A surface that mixes exposed nonpolar side chains with many lysines poses a double problem: a binder must cover the hydrophobic patches while leaving charges and backbone polar groups with water or a suitable partner. The site considered here, on the type-4 uracil-DNA glycosylase of a Candidatus Woesearchaeota archaeon, is such a surface. All structures and binding effects described are computational predictions, not experimental observations.

The target sequence is MDREAELKKIHRLIKKCTKCRLSKARSNAVPGEGPIGARYMFIGQGPGKKEDLTGQPFVGKAGKFLDELLKKNRIDRKKVFITSTVKCLAPENRLPKKDEITACLPYTLRQIKLVEPKFIILLGRVAMKAFTPFKDLDKYHGKTIKVAKKAYFLTYHPASGMRFPAVKKKMKKDFKKIKEL

The starting minibinder is DFEEILIEFLEKFDNFENGTEAIKFILKFAKKFKKKNKKDDDDDGFDSDYIAQFLARLLMQILILEEDDQ

In silico complex, binder last:
């Protein structure tokens, strides 16, 4: 199996996808980016406005904060895989709905299969709820949960860390733990 | 309580070596959980719907992982 060719095929399908209503208002779908074999895969909530305009993940203010956390912990962004639970901007920055997440989830699961990350970093409650049965991020942040033999590490979304100093402090501690995985 | 049940489920689930046994375990848990929550749905409507969606996503994950295993 040529994993890189298959990943490119999945990303082309994402770019033209119409499986849920989010496709109607987006400018560009955002499949994600990063190498096959990345040790870490980061999964966020979904594209923001800058991501929607560029088609690139985590390029806005939340993305800059994520870059700072990675750099401080000597994790090279070019060596990680970065994507999101839904690949399309939700109108007015609303939370993605359950049916939108379900429709988009097969893409992320195929990305996980093709990339084969050792650890999957779930950024925020939307990502946590998509992949684990737990709801309380305040209880589970900083912890690794195994589901279907995949290791999911839970932390807050960078946008929350930018808005709330208490969350920012918790995220800094969580990212030190990620480096030690 | 409910969270303890989920933790126990995940621990047992990760011990299965093949997807067929894992799928059977999911279906048995889903059937048992659905029957129980039918009686308590008013108190924990969020919990019953939430867990059902997690189990469906977990089944999807197993099926996708098995696509190339023949």
């Amino acid at each position: 199996m040529d994993r890189e060719a298959e990943l490119k095929k999945i990303h082309r399908l994402i770019k033209k996808c119409t499986k849920c209503r989010l496709s109607k208002a987006r400018s560009n779908a955002v499949p994600g980016e990063g190498p096959i074999g990345a040790r870490y895969m980061f999964i966020g909530q979904g594209p923001g406005k800058k991501e929607d305009l560029t088609g690139q993940p985590f390029v806005g203010k939340a993305g800059k904060f994520l870059d700072e956390l990675l750099k401080k912990n000597r994790i090279d962004r070019k060596k990680v895989f970065i994507t999101s639970t839904v690949k399309c901007l939700a109108p007015e920055n609303r939370l993605p709905k359950k049916d939108e997440i379900t429709a988009c989830l097969p893409y992320t699961l195929r990305q996980i299969k093709l990339v084969e990350p050792k650890f999957i970093i779930l950024l925020g409650r939307v990502a946590m709820k998509a992949f684990t049965p737990f709801k309380d991020l305040d209880k589970y942040h900083g912890k690794t949960i195994k589901v279907a033999k995949k290791a999911y590490f839970l932390t807050y979304h960078p946008a929350s860390g930018m808005r709330f100093p208490a969350v920012k402090k918790k995220m800094k501690k969580d990212f030190k733990k990620i480096k030690e995985l | 309580d409910f969270e303890e049940i989920l933790i126990e489920f995940l621990e047992k689930f990760d011990n299965f070596e093949n997807g067929t046994e894992a799928i059977k375990f999911i279906l048995k848990f889903a059937k048992k959980f659905k029957k129980k929550n039918k009686k308590d749905d008013d108190d924990d409507g969020f919990d019953s719907d939430y867990i059902a969606q997690f189990l469906a996503r977990l089944l999807m994950q197993i099926l996708i992982l098995e696509e190339d295993d023949q």

Positions 1 to 70 refer to the binder, and every residue cited with a higher number is the target's. Each variant is made from, and compared with, the best design so far, called the baseline.

The first variant changes E to L at position 3 and Y to L at position 50. E3, in helix 1, forms a salt bridge with K139 and a hydrogen bond with Y140. Y50, in helix 3, lies against K129, P133 and K135 and hydrogen-bonds to the backbone of T132 and F134. The calculation strongly disfavors the pair. No reliable binding geometry emerges, plausibly because leucine can supply neither set of polar interactions.

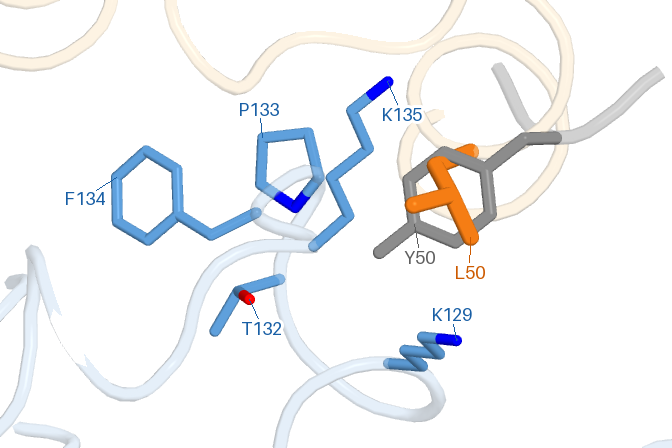
Y to L at position 50 near T132, P133 and F134, with the old side chain gray, the new one orange and target residues blue. Throughout, dashed lines are the polar contacts of just the one model drawn; the text counts only contacts that most of the models share.

E to L at position 3 is next paired with M to I at position 60, where methionine covers L105, P106 and L109. The predicted effect is strongly negative. The binder again cannot be placed with confidence; the shared loss of E3 is a suspect, although it is not isolated.

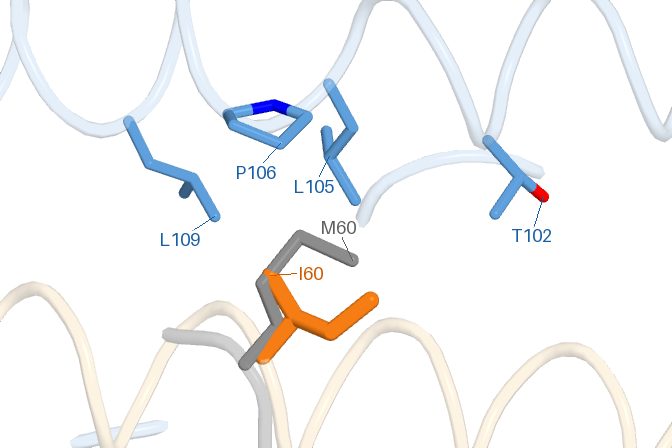
M to I at position 60, beside L105, P106 and L109.

Another variant changes D to S at position 1, which has no stable target contact, and D to N at position 14, which hydrogen-bonds to the backbone of A148 and K149. It is predicted to boost binding and becomes the baseline. N14 rests against K146 and bonds to the backbone of K146 and A148. An amide both donates and accepts hydrogen bonds, which may suit this exposed backbone.

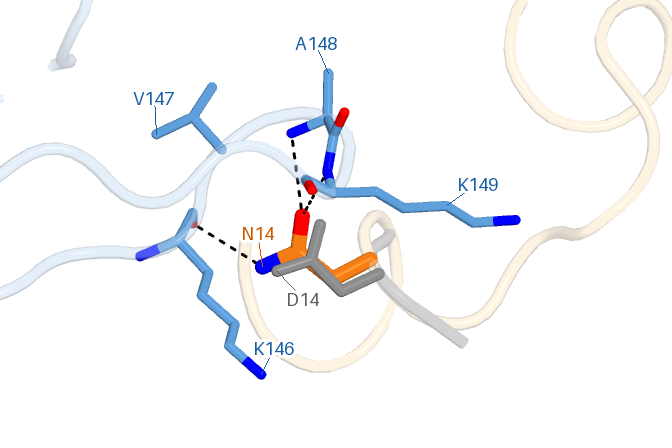
D to N at position 14, alongside K146 to K149.

In helix 3, I to M at position 64 accompanies L to I at position 65. I64 contacts P106, L109 and R110, while L65 leans on K113. This variant is disfavored. M64 misses P106, I65 only grazes K113, and the E67–R110 salt bridge disappears, suggesting that shape matters beyond hydrophobicity.

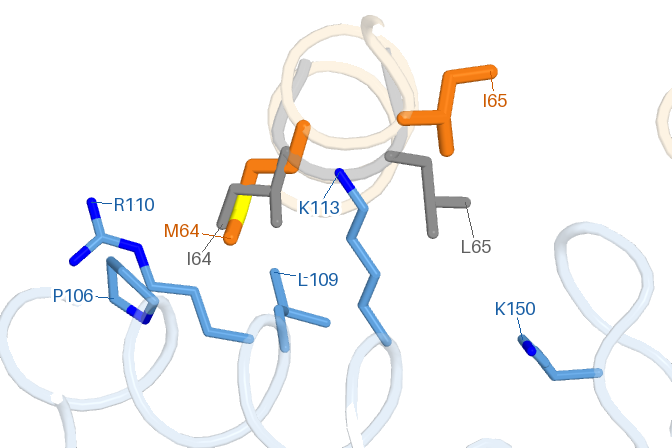
I to M at position 64 and L to I at position 65, near P106, L109, R110 and K113.

The mutations N to L at position 37, in helix 2, and L to I at position 63, in helix 3, alter residues without persistent target contacts. The calculation strongly favors them together, and both are kept. Neither new residue engages the target, but F16 gains packing against A148 and K149, and the G45 backbone bonds to K135, while some other contacts lapse. An indirect effect on the binder's fold is possible; the contacts do not settle it.

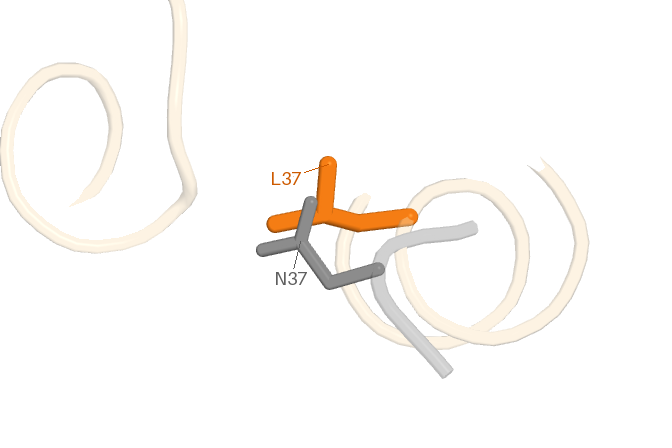
N to L at position 37, with no target residue close enough to draw.

L to F at position 10 is then combined with Y to H at position 50. L10 sits on P133, F134 and V147, and Y50 now hydrogen-bonds to the backbone of P133 and F134. Binding is predicted to diminish sharply. F10 keeps the same partners, but E3 and I7 lose their packing on F134, and H50 retains only the P133 bond. The larger ring at position 10 may displace helix 1.

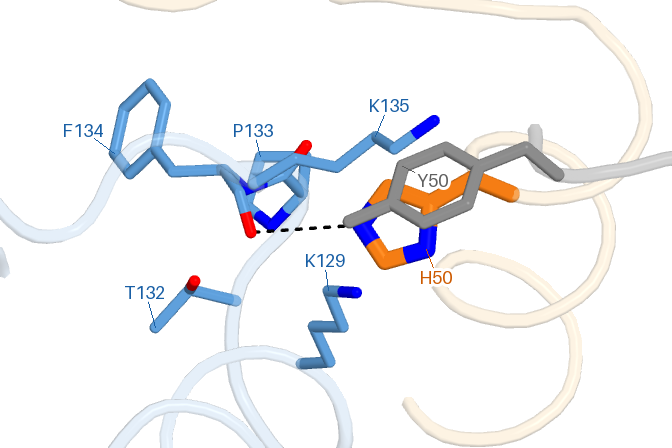
Y to H at position 50, near K129, P133, F134 and K135.

The same hydrophobic patch and backbone bonds are probed by L to Y at position 10 with Y to F at position 50. The predicted effect is large and negative. Y10 reaches I145, but the E3–F134 and F54–V147 contacts go, and F50 lacks the hydroxyl for hydrogen bonding. Either crowding or the missing bonds could be responsible.

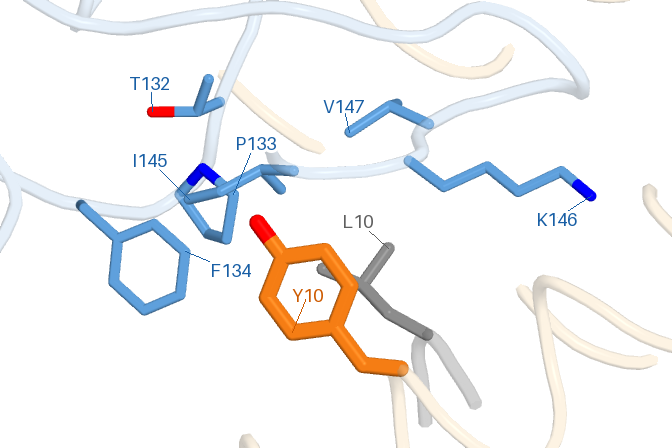
L to Y at position 10, among P133, F134, I145 and V147.

The next variant carries F to R at position 13 and E to F at position 67. F13 touches A148, and E67, in the terminal loop, forms salt bridges with R110 and K113. It is heavily disfavored by the calculation. R13 brings positive charge close to K149, while F67 gives up both bridges and merely brushes K113. Both changes appear ill matched to a basic surface.

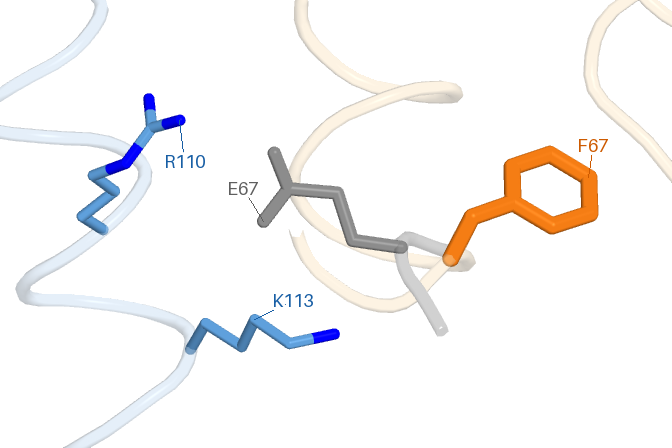
E to F at position 67, beside R110 and K113.

L to F at position 10 returns with F to M at position 54. The original residues share P133 and V147, and F54 also contacts T132. Predicted binding diminishes greatly. F10 adds I145, M54 holds only P133, and E3 and L6 lose packing. Moving the aromatic ring from one helix to the other probably upsets their joint fit.

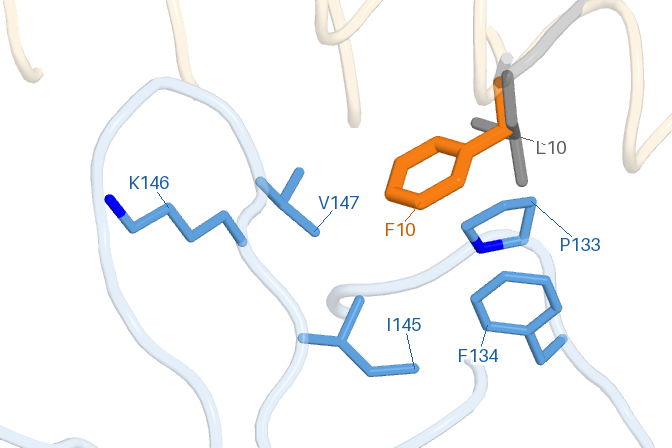
L to F at position 10 near P133, F134, I145 and V147, with the old binder overlaid on the new pose.

At opposite ends of helix 3, S to V at position 48 and E to Y at position 66 replace residues with no lasting target contact. The predicted effect is positive, and both enter the baseline. V48 stays off the interface, whereas Y66 lies against A148 and hydrogen-bonds to its backbone. L65 gains L109 and I112, and Q61 bonds to the F131 backbone. These additions may outweigh a few losses elsewhere, though V48 could also contribute.

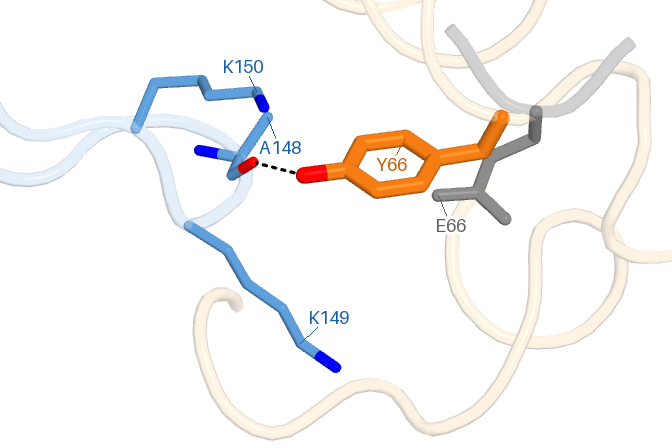
E to Y at position 66, next to A148, K149 and K150.

F to M at position 16 is tried with Y to H at position 50. The loop residue F16 covers A148 and K149, and Y50 still makes its two backbone bonds. The calculation strongly disfavors this combination. M16 keeps only its backbone bond to K149, and H50 loses the bond to F134, so two separate parts of the interface may loosen at once.

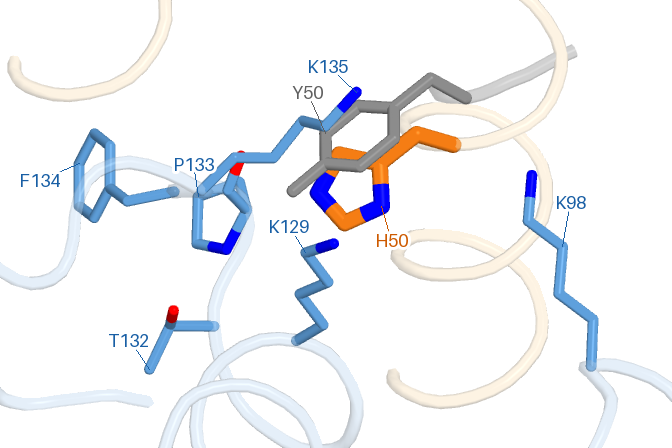
Y to H at position 50, with K98, K129, P133 and K135.

A further variant introduces L to K at position 6 and Q to W at position 61. L6 touches P133, while Q61 contacts L109 and hydrogen-bonds to Y152 and the F131 backbone. It is predicted to diminish binding substantially. K6 gains a bond to the P133 backbone, but W61 trades both hydrogen bonds for packing on I112, K113 and K150, and M60 leaves L105. The bulky indole may shift helix 3.

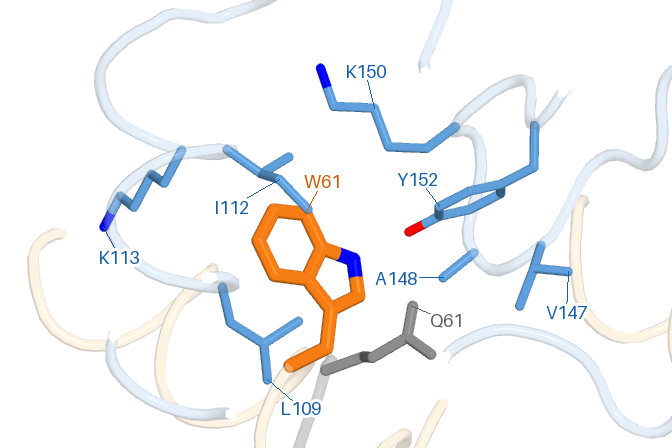
Q to W at position 61, among L109, I112, K113, K150 and Y152.

Y to H at position 50 is also paired with Q to M at position 61, replacing the hydrogen-bond partner of P133 and F134 and that of F131 and Y152, respectively. Predicted binding is essentially unchanged, and the baseline stands. H50 bonds to P133, M61 nestles against L109 and F131, and D47 gains a salt bridge with K135. Histidine is therefore tolerable in this setting: either it costs little or methionine compensates.

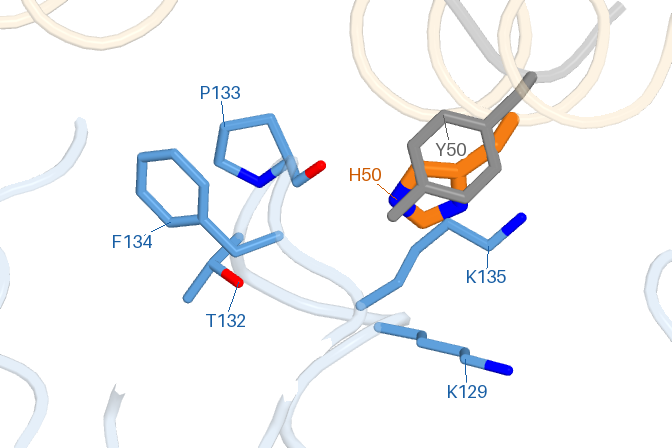
Y to H at position 50, beside K129 and T132 to K135.

N to M at position 14 comes with Q to W at position 61. N14 now bonds to the backbone of K146, A148 and K149, and Q61 to F131 and Y152. The predicted effect is severely negative, and the bound arrangement is uncertain. Removing two hydrogen-bonding amides while adding bulk is a plausible cause.

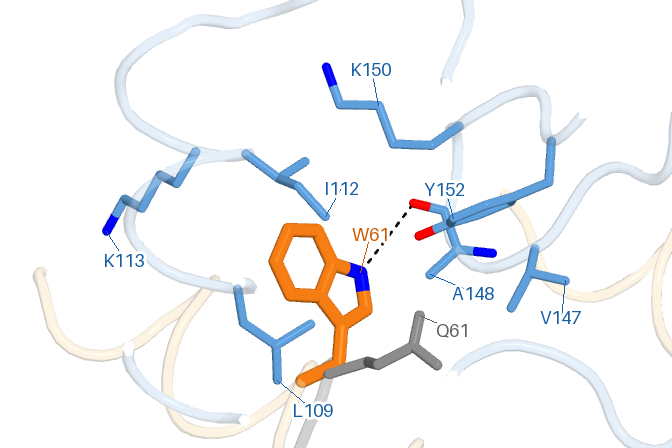
Q to W at position 61, near L109, V147, A148 and Y152.

Another pair is F to D at position 16 and I to Y at position 64. F16 rests on A148 and K149, and I64 spans P106, L109 and R110. The variant is strongly disfavored by the calculation. No dependable complex is available to explain this, although lost nonpolar surface at position 16 and excess size at position 64 are candidates.

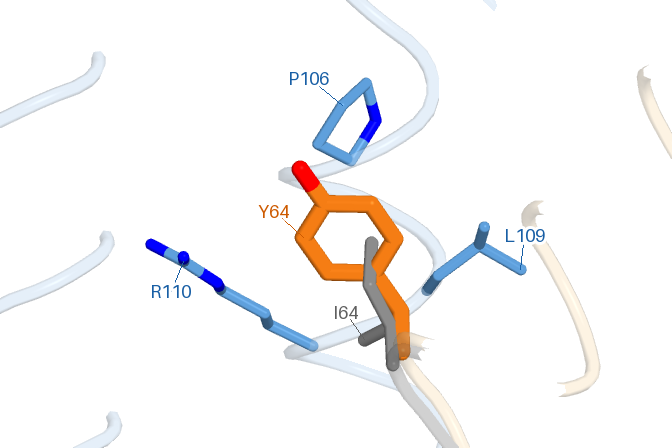
I to Y at position 64, near P106, L109 and R110.

L to Y at position 6 is combined with F to D at position 54. Both original residues contact P133, and F54 also covers T132. The pair is predicted to diminish binding greatly. Y6 and D54 touch only P133, and L10 loses F134 and V147. A short, charged side chain probably cannot replace the ring over this hydrophobic patch.

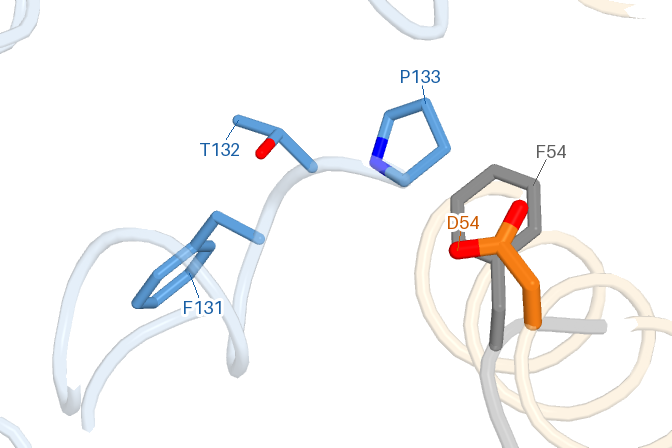
F to D at position 54, beside F131, T132 and P133.

The best design overall, strongly favored over the start by the calculation, carries D to S at position 1, D to N at position 14, N to L at position 37, S to V at position 48, L to I at position 63 and E to Y at position 66.

Its sequence is SFEEILIEFLEKFNNFENGTEAIKFILKFAKKFKKKLKKDDDDDGFDVDYIAQFLARLLMQIIILYEDDQ

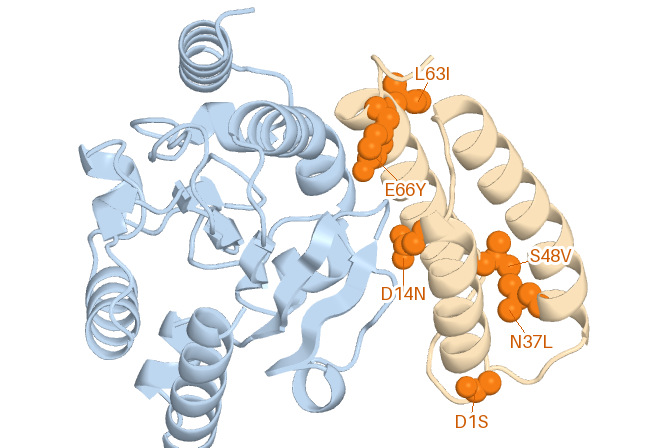
The final complex, with the target pale blue, the binder pale orange and side chains that differ from the start as orange spheres.

The predictions favor a binder with closely fitted nonpolar side chains on two target patches: L6, I7, L10 and F54 around P133, F134 and V147, and M60, I64 and L65 along the helix bearing L105 and L109. Exposed target backbone appears best met by hydrogen-bonding side chains, namely an amide at position 14 and tyrosines at positions 50 and 66, with F13 and F16 covering A148. Glutamine suits position 61, though methionine there together with histidine at position 50 fares similarly. Acidic residues at positions 3, 67 and 68 complement K139, R110 and K113, and positions outside the interface can also matter.

Because every mutation comes in a pair, individual preferences remain inferences. With that limit, the predictions argue against aromatic rings at position 10, tryptophan at position 61, reshaping the side chain at position 64, removing the rings at positions 16 and 54, and stripping acids or adding positive charge beside the target's lysines.